The starting design is a 112-residue nanobody aimed at the GTP-dependent dephospho-CoA kinase of a Candidatus Bathyarchaeota archaeon. All structures here are modelled, so every effect on binding is a prediction, not a measurement.

Target: MKIIYAITPELRKTLKTPFGILLCGTFPESMKKFATIVEERKPPKIVTVGDTVTRNLHRHGISPQLSITDNRSMRKPIRPTIYPVDKIVKVKNPQGTITEEAAKAVHEAILKSEKVQIRVDGEEDLLTIIAVLNSPEKTLVVYGQPYEGMVVVEVTAEKKAEASRILEAMKVRKPK

Starting design: EVQLVESGGGLVQAGGSLRLSCVASGIISRFSLMAWYRQPPGNERDWVATIFVTTALYADSVKGRFTVSRDNAKNTLYLQMNSLEPEDTATYYCWDNINDIWGQGTLVTVSS

In silico complex, binder last:
């Protein structure tokens, strides 16, 4: 049985507000701020969602334990980047959805200690919700905010509860 | 203040089966990741199985023998354990991710 969660137009508008701390500025400026956060908070895991933030972290010598990419930047195709990871997993996740396949891949990747890249056929941004729900507390989940910078979500019980409410608000579709 | 209570442990012969239950005293979000861990005597707690909604994952040592399932209407998590081996002897714990709460554990002993 495959379950697909689909975002509604109303929920999409709500999710345009950053889910965590927005680090504004140029790439060097936001990365300096991020590096300071990492050093201060010593997160057990770092998860990236999106091609740009994944590339930026690697360029600064920060290798996330899980990176979720779709080979797009601002909804335009880009060349796939090869990162030093232990495993690459490919999943389908149509725009505006969270598929059971994609959620399982995120779940498995976070549970293991190996470094994983999930390559998404579709759109990866909503998988931030799954990453927050399934990650240990104090994990940093990082995604890009187009034209503004990067958002850093520290995983807490409160953030997990918020992520759970977002999933509850999505529509459930069951393919045959 | 939600609490988790495991039950169903006991003594069983190798090759036998047991079904563990973990009942929550209150409502746990259907989107909470829930898990079973086990602590063998004198050892650290090891991951056994995790369920997120309907998607289940298993440690390699139990894959194919154990099945985790969830009944949200009863606020209950289950672990069906088949083809038990002496190495499965441990105290089994239930865990709820969102609230970060553990049960008190239920002892499973598998005899040769």

Numbering is sequential along each chain, with no antibody scheme. The nanobody sits mostly against helices. In CDR1, Phe31 rests on the target's Tyr5, Leu167 and Glu168. In CDR2, Phe52 covers the target's Ile130 and Leu133, while Thr50 and Leu57 meet its His107. In CDR3, Asn97 hydrogen-bonds to the target's Lys160 and Leu133 backbone.

## Round 1

Problem: How would L33P/T54P change the interaction with the target?

Solution: It is predicted to strengthen it, and both mutations are kept. In CDR1, position 33 trades the target's His107 and Asn134 for Leu133. In CDR2, Thr54's hydrogen bond to the target's Glu100 gives way to proline packing against Ile4, Tyr5, Val172, Lys174 and Pro175, a plausible home for a nonpolar ring. The pose shifts, and the binder's Thr50 gains a hydrogen bond to His107. Neither proline can be credited alone.

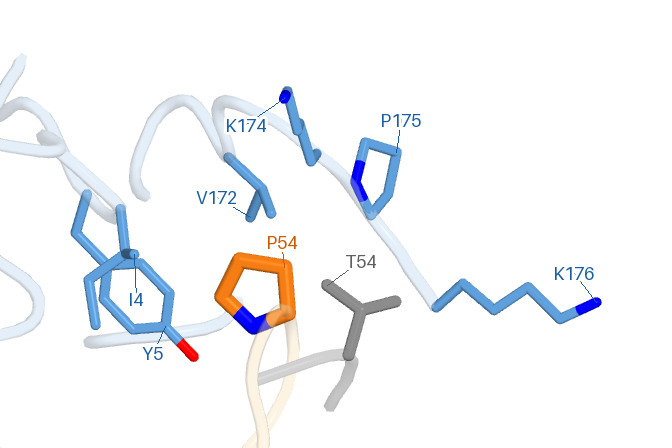
T54P with the old binder laid onto the new pose: old side chain gray, new one orange, and target residues, including Ile4, Tyr5 and Pro175, blue. Only one of the repeated predictions is pictured each time, with dashes for its possible hydrogen bonds; some don't hold up in repeat predictions, and the text doesn't count them.

## Round 2

Problem: Does R30E undermine what the best design so far does well?

Solution: Yes, severely, by prediction. Arg30 in CDR1 has no lasting target contact, yet reversing its charge leaves no reliable pose. The contacts do not explain why.

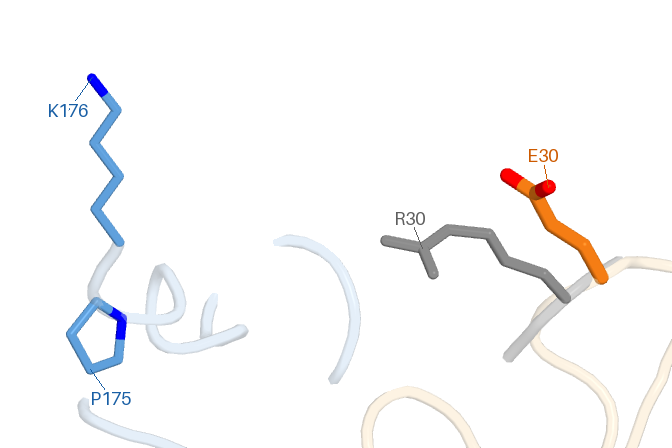
R30E beside the target's Pro175 and Lys176.

## Round 3

Problem: Would T50N count as an affinity-maturing mutation?

Solution: No, predicted affinity erodes sharply. Thr50 in CDR2 both packs against and hydrogen-bonds to the target's His107, whereas the asparagine variant cannot be placed with confidence. Asparagine can also hydrogen-bond, but probably lacks the right shape.

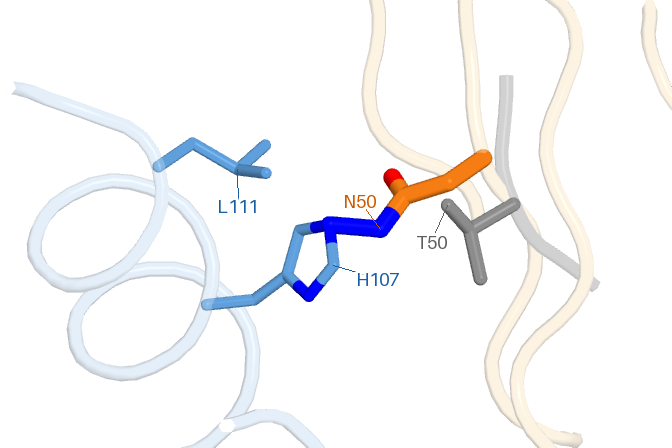
T50N with the target's His107 and Leu111.

## Round 4

Problem: Is F31Y likely to reinforce the interaction?

Solution: No, it is expected to weaken it greatly. Phe31 lies against the target's Leu167, Glu168 and Val172, and tyrosine yields no dependable pose. Its added hydroxyl may lack room or a polar partner.

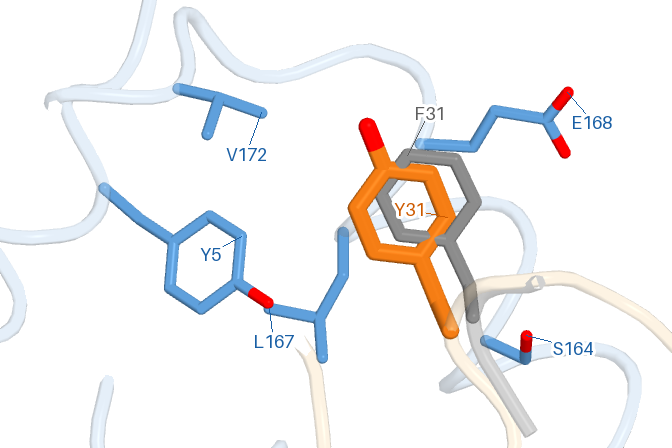
F31Y among the target's Tyr5, Leu167, Glu168 and Val172.

## Round 5

Problem: How does I98L alter the interaction?

Solution: The predicted interaction is diminished. Ile98 in CDR3 packs against the target's Leu133 and Lys160, but with leucine the placement becomes uncertain. The two are equal in size, so the position of the branch may matter.

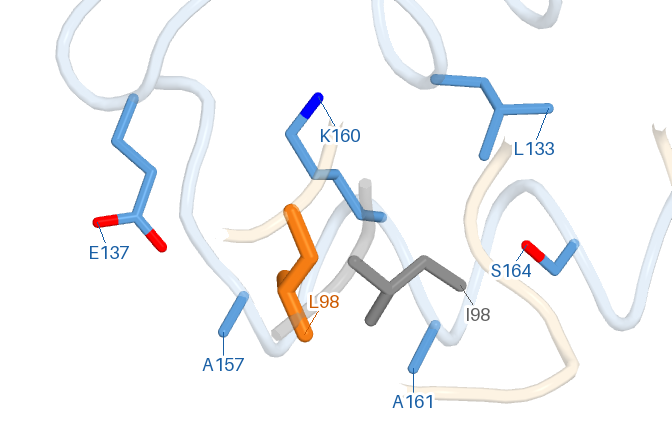
I98L near the target's Leu133, Lys160 and Ala161.

## Round 6

Problem: Could P54L boost binding?

Solution: No, modelled binding falls steeply. Pro54 nestles among the target's Ile4, Tyr5, Val172, Lys174 and Pro175, while leucine gives no credible pose. Proline's compact ring, or its restraint on the loop, seems to matter beyond being nonpolar.

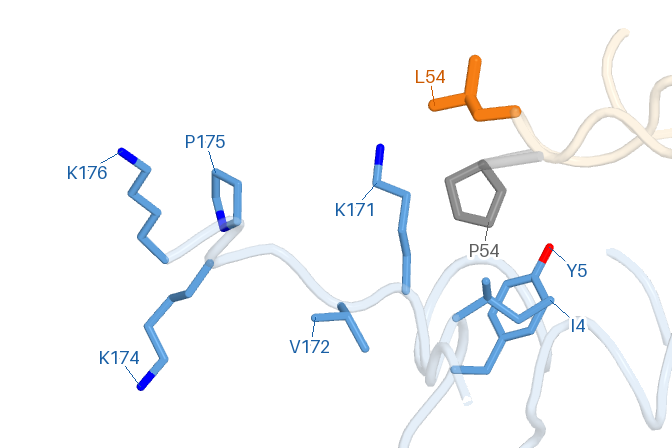
P54L with the target's Ile4, Tyr5, Val172 and Pro175.

## Round 7

Problem: How would L57R change the interaction?

Solution: It is predicted to weaken it greatly. Leu57 in CDR2 leans on the target's Lys104 and His107, and the arginine variant finds no settled position. A positive charge beside that lysine is probably unwelcome.

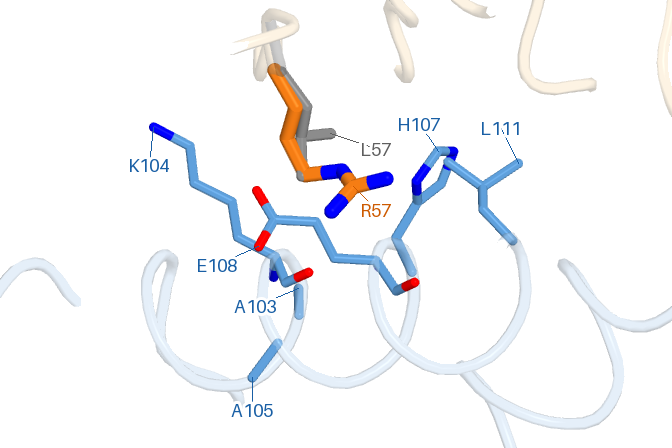
L57R laid onto the earlier design's pose, near the target's Lys104, His107 and Glu108.

## Round 8

Problem: Does I98F undermine the best design so far?

Solution: Yes, the computed loss is large. Isoleucine's packing against the target's Leu133 and Lys160 gives way to an unreliable pose. An aromatic ring may be the wrong shape for this spot.

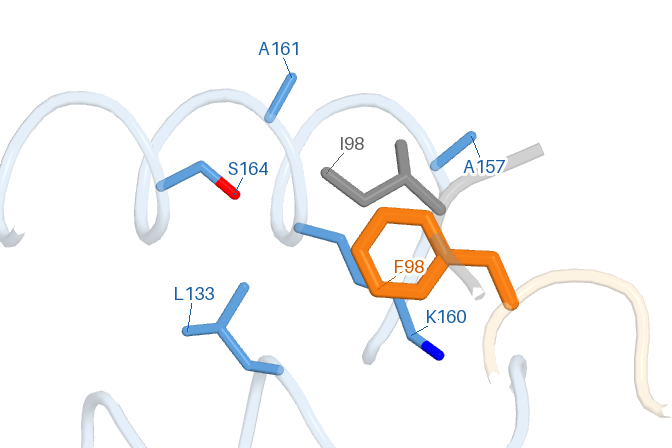
I98F beside the target's Leu133, Ala157 and Lys160.

## Round 9

Problem: Would L57F mature affinity?

Solution: Yes, predicted affinity rises greatly, and the mutation is kept. Phe57 retains leucine's contacts with the target's Lys104 and His107 and adds Ala103, which the binder's Phe52 gives up. A broad, uncharged ring probably covers this helix surface better than leucine or arginine.

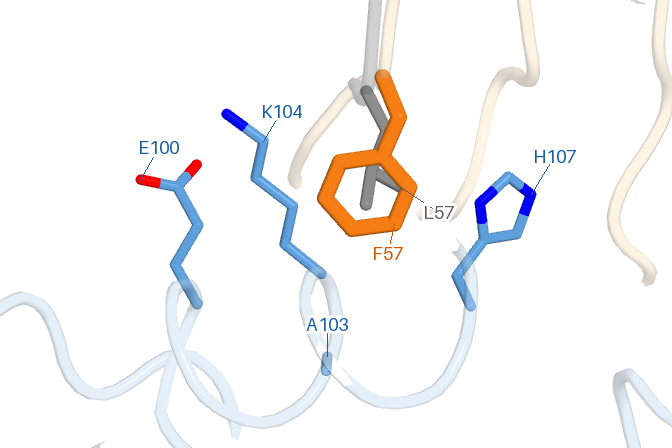
L57F against the target's Ala103, Lys104 and His107.

## Round 10

Problem: Is I98Q likely to reinforce the interaction?

Solution: No, it is expected to undermine it badly. Ile98 now packs against the target's Leu133, Lys160 and Ala161, whereas glutamine only grazes Ala157. The pose moves, and the binder's Asn97 loses its backbone hydrogen bond to Lys160. A polar amide seems a poor substitute for isoleucine's nonpolar fit.

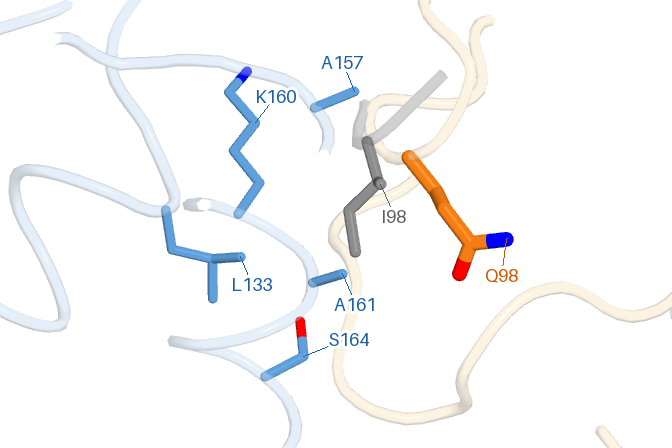
I98Q with the target's Leu133, Ala157, Lys160 and Ala161.

## Round 11

Problem: How does I98L alter the interaction now that the binder carries Phe57?

Solution: The modelled interaction is greatly diminished. Leucine again gives no trustworthy pose where isoleucine meets the target's Leu133, Lys160 and Ala161. Together, the substitutions here suggest a need for isoleucine's particular shape.

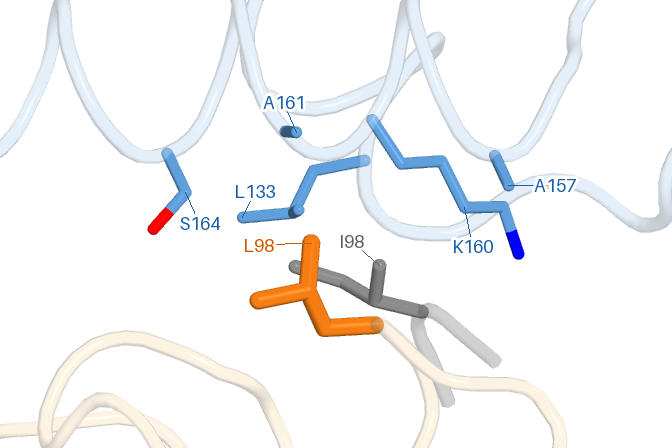
I98L among the target's Leu133, Lys160 and Ala161.

## Round 12

Problem: Could F31N/F52L boost binding?

Solution: No, predicted binding declines. Phe31 contacts the target's Tyr5, Ser164, Leu167 and Glu168, but asparagine keeps only Glu168. Leu52 merely brushes Ile130, Leu133 and Leu167, where phenylalanine packed. The binder's Ser29 gains hydrogen bonds to Ser164 and Glu168, apparently too little to replace two rings. The loss cannot be assigned to either mutation alone.

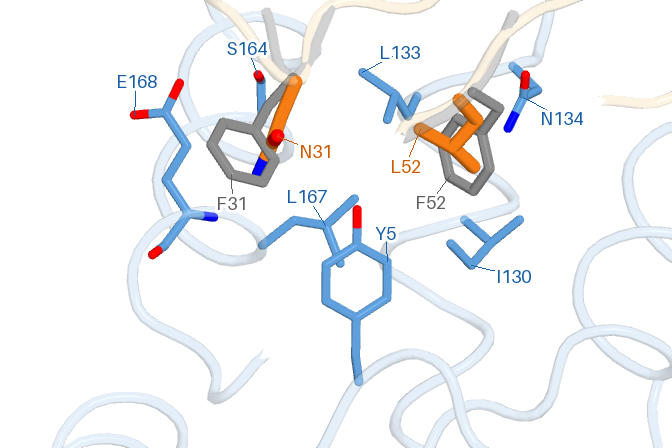
F31N/F52L with the target's Tyr5, Ile130, Leu133, Leu167 and Glu168.

## Round 13

Problem: How would R30K/F31L change the interaction?

Solution: It is predicted to weaken it sharply. No reliable pose emerges with this CDR1 pair. Arg30 has no steady partner, while Phe31 has the target's Tyr5, Ser164, Leu167 and Glu168. Losing the ring is a plausible cause, but Round 2 shows that position 30 is sensitive too.

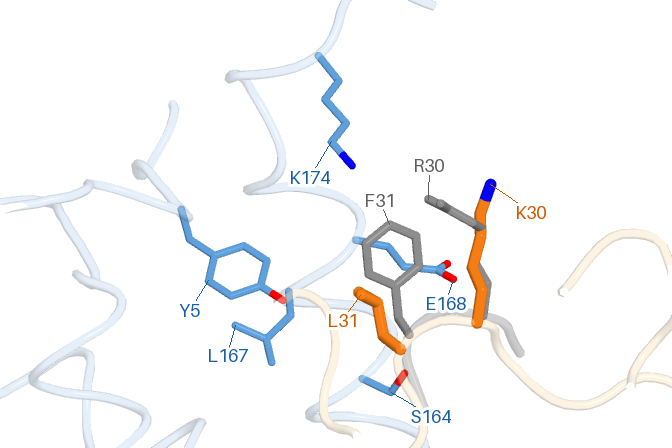
R30K/F31L near the target's Tyr5, Leu167, Glu168 and Lys174.

## Round 14

Problem: Does P54V undermine the best design so far?

Solution: Yes, heavily, by prediction. Valine is close to proline in size, yet yields no convincing pose at the target's patch around Ile4, Tyr5 and Pro175. As with leucine, the missing ring and its hold on the backbone may be responsible.

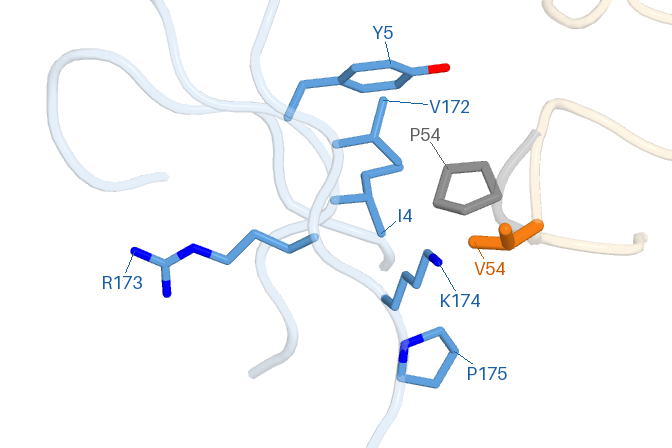
P54V beside the target's Ile4, Tyr5, Val172 and Pro175.

## Round 15

Problem: Would D100E count as affinity-maturing?

Solution: Yes, predicted affinity improves, and the mutation is kept. Asp100 in the binder's CDR3 has no steady contact. Glutamate, one carbon longer, forms a salt bridge with the target's Lys160, packs against Glu137 and hydrogen-bonds to its backbone. These gains apparently outweigh the like charge of Glu137 and the loss of a hydrogen bond from the binder's Asn97 to Lys160.

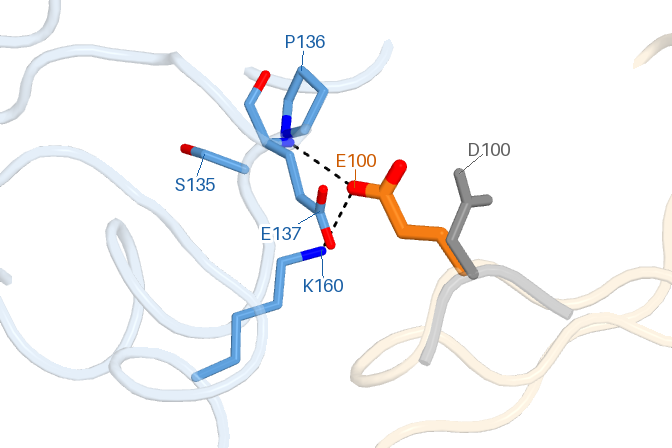
D100E with the target's Pro136, Glu137 and Lys160.

## Round 16

Problem: Is P33M likely to reinforce the interaction?

Solution: No, it is expected to weaken it greatly. Pro33 packs against the target's Leu133, whereas methionine meets Asn134, as the original leucine did. Despite some gains elsewhere, the binder's Phe31 loses Val172, and its Pro54 loses Lys174 and Pro175. The longer side chain may disturb how neighboring loops sit.

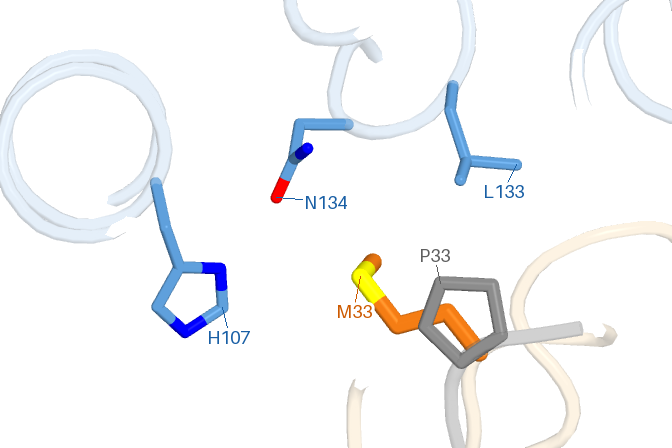
P33M near the target's His107, Leu133 and Asn134.

## What this target wants

The best design overall carries L33P/T54P/L57F/D100E. It has a confidently modelled interface and is predicted to bind far better than the start.

Final design: EVQLVESGGGLVQAGGSLRLSCVASGIISRFSPMAWYRQPPGNERDWVATIFVPTAFYADSVKGRFTVSRDNAKNTLYLQMNSLEPEDTATYYCWDNINEIWGQGTLVTVSS

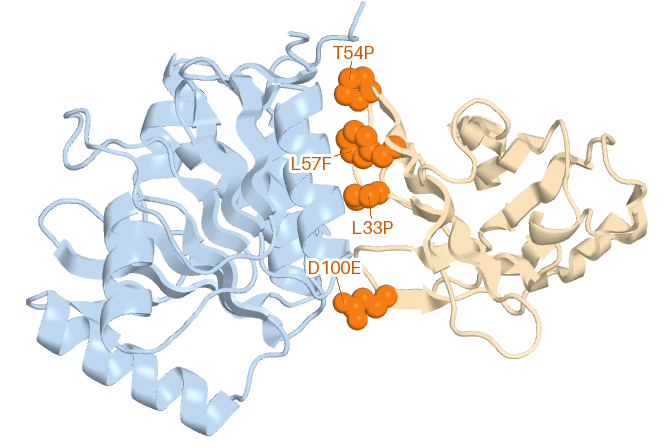
The whole final complex, with the target pale blue, the binder pale orange and side chains that differ from the start as orange spheres.

The predictions favor closely fitted nonpolar side chains on the binder: Phe31 against the target's Tyr5 and Leu167, Phe57 across Ala103, Lys104 and His107, and Ile98 on Leu133, Lys160 and Ala161. Phe52 also appears useful over Ile130 and Leu133, though it is never changed alone. Proline is preferred at 33, against Leu133, and at 54, among Ile4, Tyr5 and the stretch from Val172 to Pro175. The favored polar contacts join the binder's Thr50 to His107, and its Glu100 to Lys160 and the Glu137 backbone.

The models argue against a positive charge at binder position 57, glutamate at 30, methionine at 33, and leucine or valine at 54. Even the conservative-looking F31Y, T50N and I98L fare poorly, suggesting that this surface asks for exact shape as well as suitable chemistry.